Researcher: A leucine near the end of a helix marks this site on PhoU, the phosphate uptake regulator from Corynebacterium. The binder is a nanobody, numbered sequentially rather than by an antibody scheme.

Target: MRTAYRDTLNNFANDIVELSDTVHQVMDLASQALLAQPEAAQEPAAQAVARTEDLNLIRERSEARAFELLALEGPVASELRQVVSSIYIVEDFTRMAALATHIATAVLRRSPERVVPESVTPDFARLAELVDDMAQQTNAILKDPAGGIDTAINDDDDAVDKLNATLLALTTADDWAHGSRAAVDVAMLARYYERYADHCVNVCARIVFLATGKLPEGFLSSQFNID

Starting binder: EVQLVESGGGLVQPGGSLRLSCAASGFTFSSYLMSWVRQAPGKGLEWIGRIWSSGVATYNPSLKSLVTISRDNSKNTLYLQMNSLRAEDTATYYCATRVFEEGGYLEDYWGQGTTVTVSS

A model of the two together, with the target as the first chain:
């Protein structure tokens, strides 16, 4: 009987739900700060940063359980799958948390000035909407991993990629009127949203793989192309 | 305490227009996004759109041409303008927000709704 392993895996699953929820809340607050009028941005930005302590505690607990899974016994095939997936799931959420925190701290650093020009604020509102939808899909997969990943999360990721490319093109256009600091800020922030979305796709695939042993079609090729 | 109170509902003829209001209190309205959601009789909730603190709005694509969301941060009031109304727009309309609670995290708050009936 492998009761200790199963109990550890169940506790890890609970930690991952809490980690996912907390990362999503930090990202939502960071987006609200970015999309606020400058005089109203400090409250949601400060709250995103304040949630980072709770996030760090959850992450540390999740890491400890992932290493516990690694240490418990010699692997059978399904257990090795679960150990590897656990390590990568925590890493994906760690990267997402860092990206969300970077958005919030960029807002705080520029305060009381606007980080992105008004002309691109609608584009960042669309980015925020897309990553919120991806967070909702991540939560659905956590509740039912056996249902697998549908095409909706990949459609959202594709939309984020297209919008990131559009924003980069705007910042390099001959008629960009906002100066080089704004161009760099826009390009960096758009890249943070794009990276966050990429990690959402990866973590969802790994949650399904951890639970079922199945990977979505094409997932392995995209993983091997990521640095 | 967070309170959201919708108003402006009523009977309107097909093709008509209506503007709904949502009065907000108990939080820093100007810092947080606001949303509109509706529920037709016997159906589930349908998201209409949301508006960020900056005034930028995003919409349900199927409703995008029919509605406009705006806000007045100085009056703590959210608005929904609806045009070219049809019988299928008959619903209870709700405003909603997600607000940080001290010592906690974001909490969802909903108004009690205002009913719009589109009928000749």
């Amino acid at each position: 009987m492998r009761t200790a392993y199963r109990d550890t895996l169940n506790n890890f699953a609970n930690d991952i739900v809490e980690l996912s929820d907390t990362v999503h809340q930090v990202m939502d607050l960071a987006s609200q700060a970015l999309l606020a009028q400058p005089e109203a941005a400090q409250e949601p930005a400060a709250q995103a940063v304040a949630r980072t302590e709770d996030l760090n505690l959850i992450r540390e607990r999740s890491e400890a359980r992932a290493f516990e899974l690694l240490a418990l016994e010699g692997p059978v095939a399904s257990e090795l799958r679960q150990v590897v997936s656990s390590i990568y799931i925590v890493e994906d959420f760690t990267r997402m948390a860092a990206l969300a925190t970077h958005i919030a701290t960029a807002v705080l650093r520029r305060s009381p000035e606007r980080v992105v020009p008004e002309s691109v604020t609608p584009d960042f509102a669309r980015l925020a909407e897309l990553v919120d939808d991806m967070a909702q899909q991540t939560n659905a997969i956590l509740k039912d991993p056996a249902g697998g990943i549908d095409t909706a999360i990949n459609d959202d990721d594709d939309a984020v990629d297209k919008l990131n490319a559009t924003l980069l093109a705007l910042t390099t256009a001959d008629d960009w009127a906002h100066g080089s600091r704004a161009a760099v800020d826009v390009a960096m922030l758009a890249r943070y949203y794009e990276r966050y979305a990429d990690h959402c796709v990866n973590v969802c695939a790994r949650i399904v793989f951890l639970a079922t042993g199945k990977l979505p079609e094409g997932f392995l090729s995209s993983q091997f192309n990521i640095d | 305490e967070v309170q959201l109170v919708e108003s402006g509902g009523g009977l309107v003829q097909p093709g008509g227009s209506l503007r709904l209001s949502c009065a907000a209190s108990g939080f820093t309205f100007s810092s947080y996004l606001m949303s509109w959601v509706r529920q037709a009789p016997g159906k589930g909730l349908e998201w209409i759109g949301r508006i960020w603190s900056s005034g930028v709005a995003t919409y349900n694509p199927s409703l995008k041409s029919l509605v406009t969301i705006s806000r007045d941060n100085s009056k703590n009031t959210l608005y929904l303008q609806m045009n070219s109304l049809r019988a299928e727009d008959t619903a209870t309309y709700y405003c909603a927000t997600r607000v940080f609670e001290e010592g906690g995290y974001l909490e969802d708050y909903w108004g009690q709704g205002t009913t719009v009936t589109v009928s000749s």

Modeller: Every structure and effect on binding here is a computed prediction, not a measurement.

Researcher: What does S54I do, in CDR2?

Modeller: Ser54 hydrogen-bonds to the backbone of target Leu35 through both its side chain and its backbone. The swap ranks higher and becomes the parent sequence. Ile54 keeps the backbone bond and rests against target Leu35, Ala36 and Gln37, suggesting that nonpolar packing is worth more here than the hydroxyl.

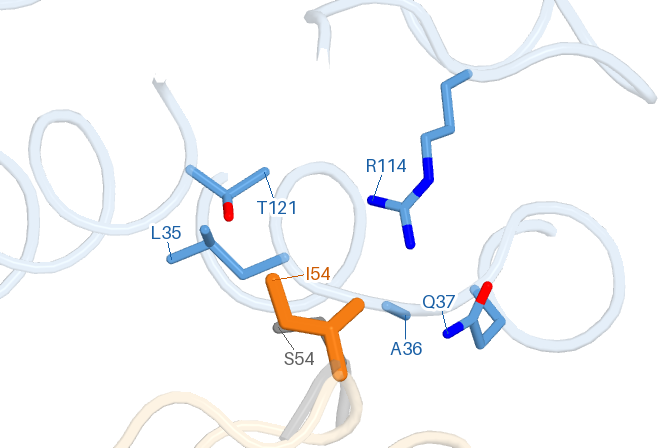
S54I beside target Leu35, Ala36 and Gln37, with the old side chain gray, the new orange and target residues blue. Only one of the repeated predictions is pictured each time, with dashes for its possible hydrogen bonds; the text counts only contacts that most of the models share.

Researcher: And S31R, in CDR1?

Modeller: Binder Ser31 bonds to the backbone of target Ala40 and touches Ala40 and Pro44. This step scores far below the parent sequence and is dropped. Arginine forms a salt bridge with target Glu43, but binder Thr28 and Tyr32 lose their hydrogen bonds there. Its bulk probably disrupts that network.

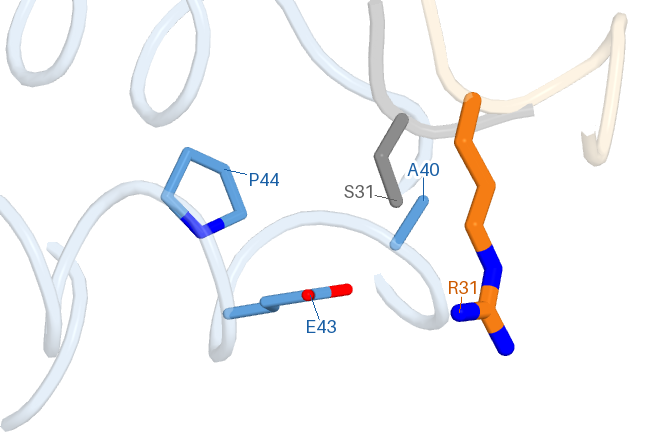
S31R with target Ala40, Glu43 and Pro44.

Researcher: What about G103T/G104Y, in CDR3?

Modeller: Gly103 has no stable contact, while the Gly104 backbone bonds to target Arg51. The pair outperforms the parent sequence in silico and is kept. Thr103 stays unengaged; Tyr104 lies against Arg51 and makes a backbone bond to target Gln25. The ring may add useful packing, though neither swap is tested alone.

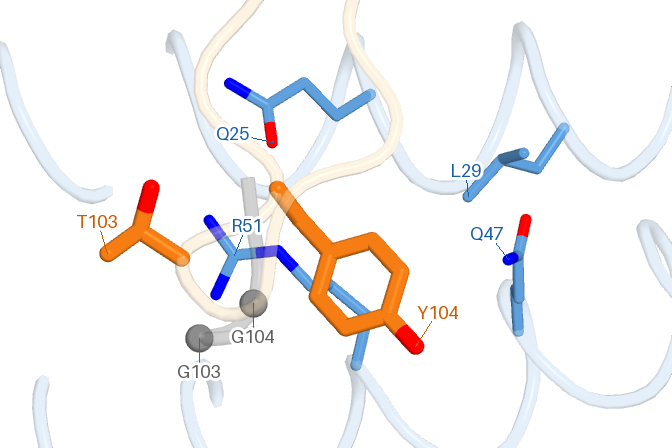
G103T/G104Y with target Gln25 and Arg51.

Researcher: And next door, Y105K/L106P?

Modeller: Both old residues only graze target Gln25. This ranks higher, so both swaps carry forward. Lys105 pairs with target Asp21, and Pro106 sits against Gln25. Charge complementarity or a stiffer loop could be responsible.

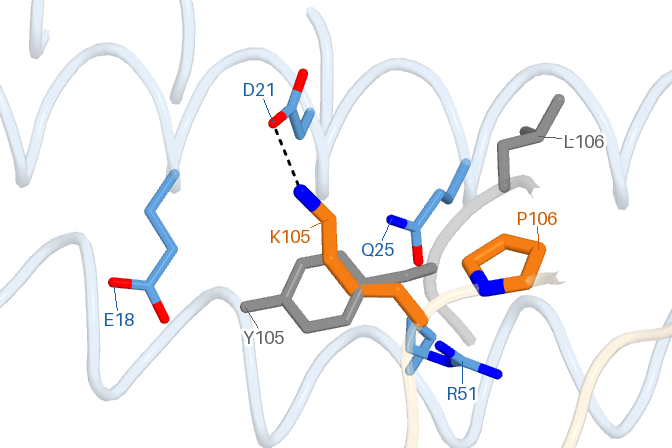
Y105K/L106P with target Asp21 and Gln25.

Researcher: How does Y32Q/F100Y fare?

Modeller: In CDR1, Tyr32 hydrogen-bonds to target Glu43 and Gln47; in CDR3, Phe100 contacts target Asp28, Leu29 and Gln47. The variant ranks far lower and is set aside. Tyr100 gains a hydrogen bond to Asp28, but the new glutamine merely brushes target Gln32. Losing the Tyr32 contacts plausibly outweighs that gain, although the two effects are entangled.

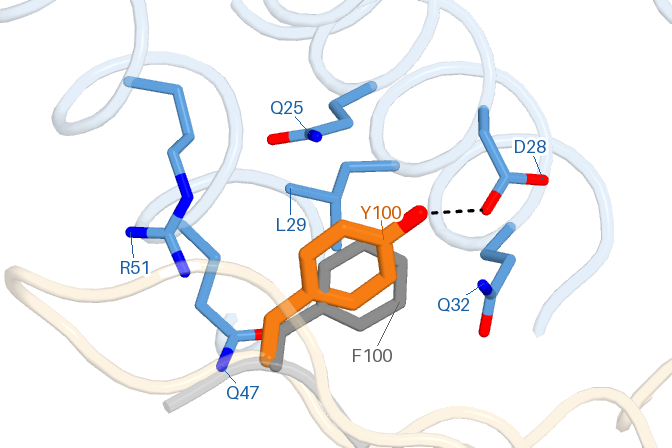
F100Y with target Gln25, Asp28, Leu29 and Arg51.

Researcher: What happens with S31Y/R98Y?

Modeller: Binder Ser31 holds the target's Ala40 backbone, and Arg98 in CDR3 forms a salt bridge with target Asp28. The parent sequence stays, scoring far above this pair. Tyr31 touches Ala40 without the hydrogen bond, Tyr98 finds no steady partner, and CDR1 loses its bonds to target Glu43. Either swap could be costly.

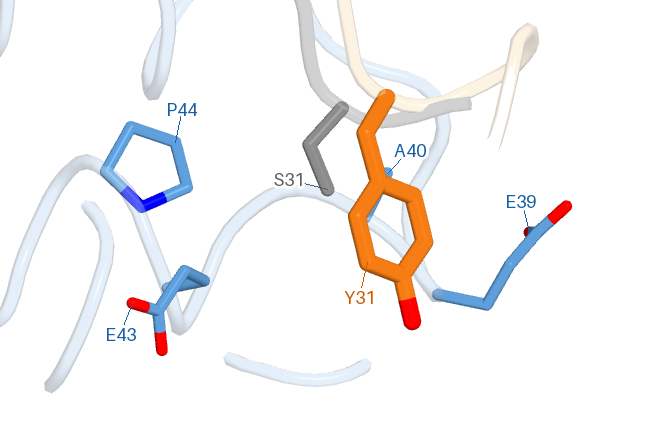
S31Y with target Ala40, Glu43 and Pro44.

Researcher: And W52L, in CDR2?

Modeller: Trp52 spans target Ser31, Gln32, Leu35 and Ala128. Leucine underperforms heavily in silico and is discarded. The binder can no longer be placed reliably, perhaps because leucine cannot cover the helical surface that the broad indole does.

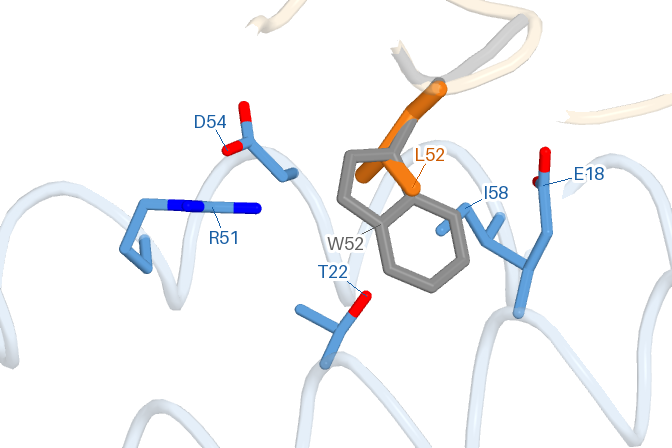
W52L, with the binders overlaid, near target Glu18, Thr22 and Arg51.

Researcher: What about its neighbour, S53G?

Modeller: Ser53 touches target Ala36 and bonds to the Gln37 backbone. Glycine scores above the parent sequence and is retained. It bonds backbone to backbone with target Leu35, as binder Ser30 now does with Gln37, while binder Ile54 reaches target Pro38. Removing the side chain probably lets the loops settle closer.

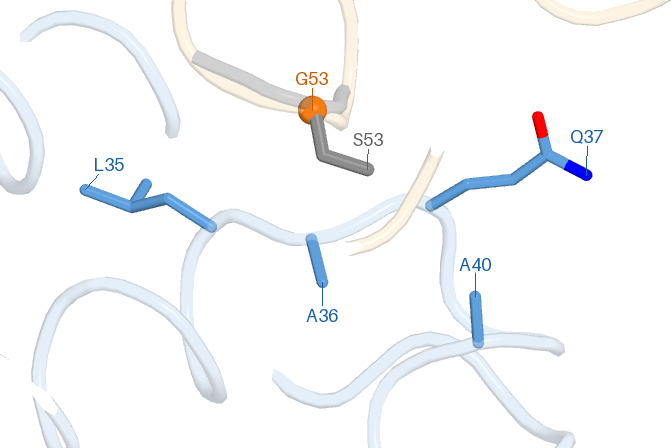
S53G with target Leu35, Ala36 and Gln37.

Researcher: How about S31K/V56I?

Modeller: Binder Ser31 meets target Ala40 and Pro44, and Val56 in CDR2 lies on target Thr121, Pro122 and Ala125. This step ranks far lower and is dropped. Its placement is too uncertain for contacts to explain why, though lysine may crowd CDR1 as arginine seems to.

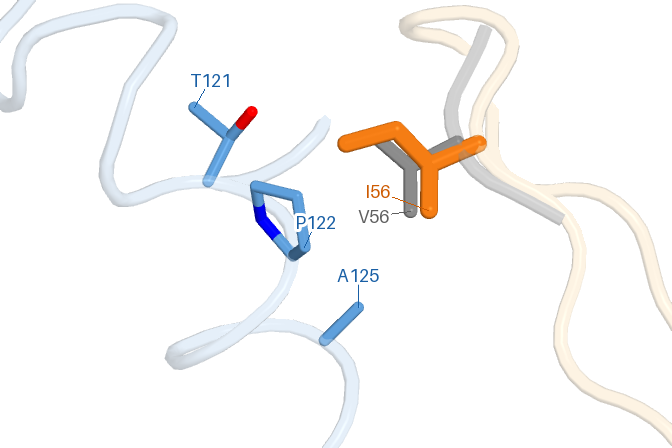
V56I with target Thr121, Pro122 and Ala125.

Researcher: And T28L/G53D?

Modeller: Thr28 in CDR1 hydrogen-bonds to target Glu43, and Gly53 to the target's Leu35 backbone. Scoring far below the parent sequence, the pair is left behind. No dependable arrangement emerges. Leucine lacks the bonding hydroxyl and aspartate adds bulk and charge at a close approach, so either might matter.

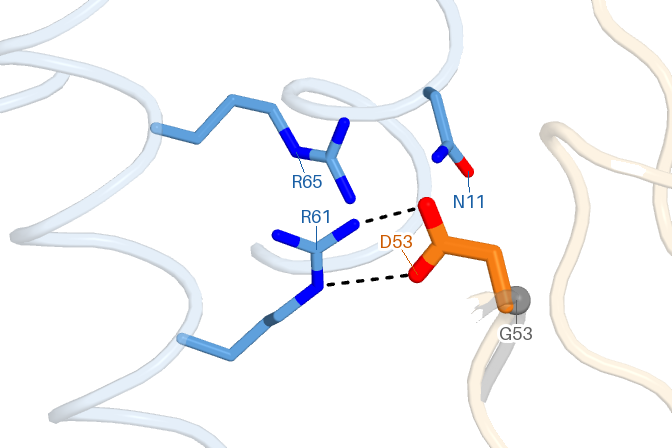
G53D, with the binders overlaid, near target Asn11, Arg61 and Arg65.

Researcher: What does W52S do?

Modeller: It removes the indole lying across target Leu35 and Ala128. The design ranks far lower, so tryptophan stays. Again the predicted docking is unreliable. With both a nonpolar and a polar replacement falling short, ring size and shape appear important.

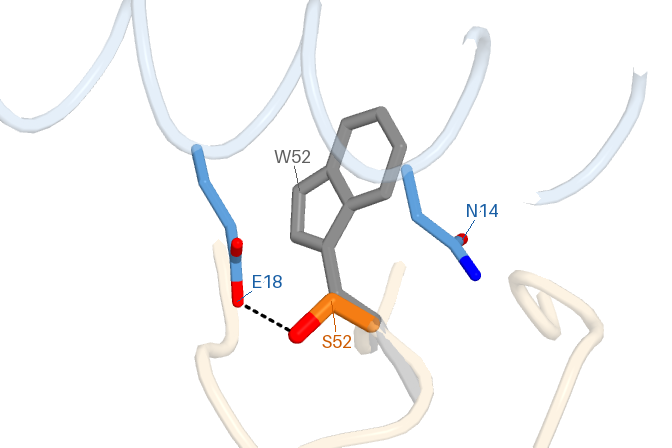
W52S, with the binders overlaid, near target Asn14 and Glu18.

Researcher: And Y32H?

Modeller: Binder Tyr32 nestles against target Gln32, Glu43 and Pro44, bonding to Glu43 and Gln47. Histidine underperforms in silico and is not kept. It only skims target Gln32, and binder Ser31 loses its bond to target Ala40. Like glutamine, it is presumably too short to reach tyrosine's partners.

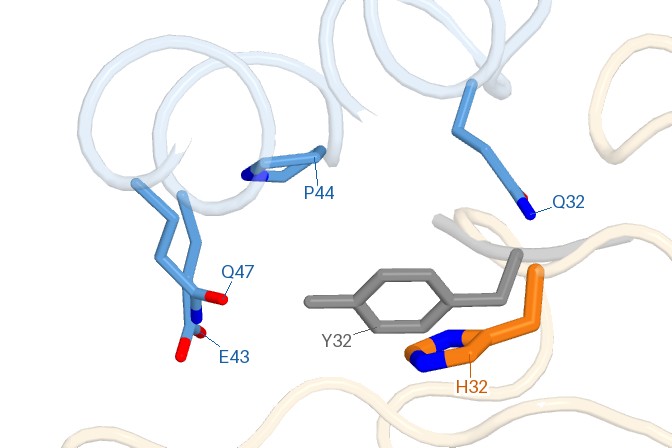
Y32H with target Gln32, Glu43, Pro44 and Gln47.

Researcher: What comes of S31L/I54F?

Modeller: Binder Ser31 bonds to target Ala40, while Ile54 fits among target Leu35, Ala36, Pro38, Arg114 and Thr121. The parent sequence ranks far higher and remains. The variant has no trustworthy pose to interpret; either larger side chain might overfill its space.

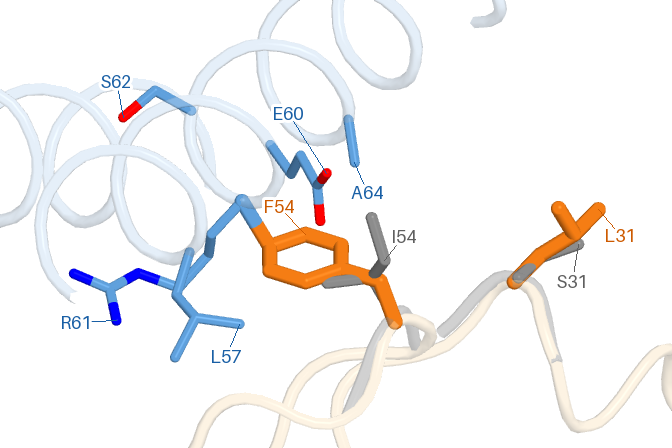
S31L/I54F, with the binders overlaid, near target Leu57, Glu60 and Arg61.

Researcher: And the reversal, I54S?

Modeller: Ile54 occupies that same patch around target Leu35 and Pro38. Serine scores below it and is rejected. The hydroxyl bond to the Leu35 backbone returns but the packing disappears, which supports the inference that this patch prefers nonpolar contact.

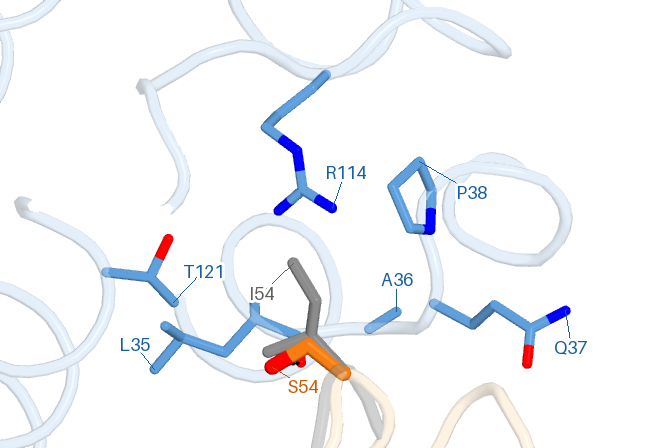
I54S with target Leu35, Pro38, Arg114 and Thr121.

Researcher: Which design ranks highest overall?

Modeller: The one carrying S53G/S54I/G103T/G104Y/Y105K/L106P, which scores far above the start and has a confidently predicted interface.

Its sequence: EVQLVESGGGLVQPGGSLRLSCAASGFTFSSYLMSWVRQAPGKGLEWIGRIWGIGVATYNPSLKSLVTISRDNSKNTLYLQMNSLRAEDTATYYCATRVFEETYKPEDYWGQGTTVTVSS

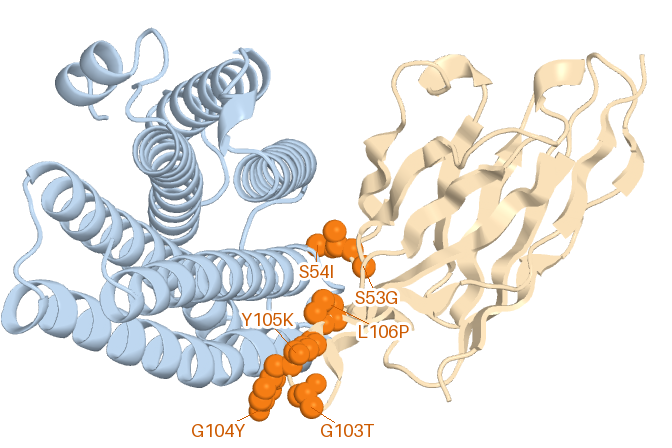
The whole final complex, target pale blue and binder pale orange, with side chains that differ from the start as orange spheres.

Researcher: So what does this target want from a binder?

Modeller: The predictions favor a CDR2 fitted closely around target Leu35: a broad ring at Trp52, no side chain at Gly53 and a branched nonpolar one at Ile54. Nearby, binder Arg50, never varied, pairs with target Glu129 and Asp132.

In CDR1 they favor the hydroxyls of Thr28, a small Ser31 and an aromatic Tyr32, which between them bond to target Ala40, Glu43 and Gln47. In CDR3, Phe100, Tyr104 and Pro106 cover target Leu29, Arg51 and Gln25 respectively, though the evidence there comes only from paired swaps.

For predicted binding, avoid enlarging binder position 31, shrinking 32 or 52, or trading the packing at 54 for a hydrogen bond.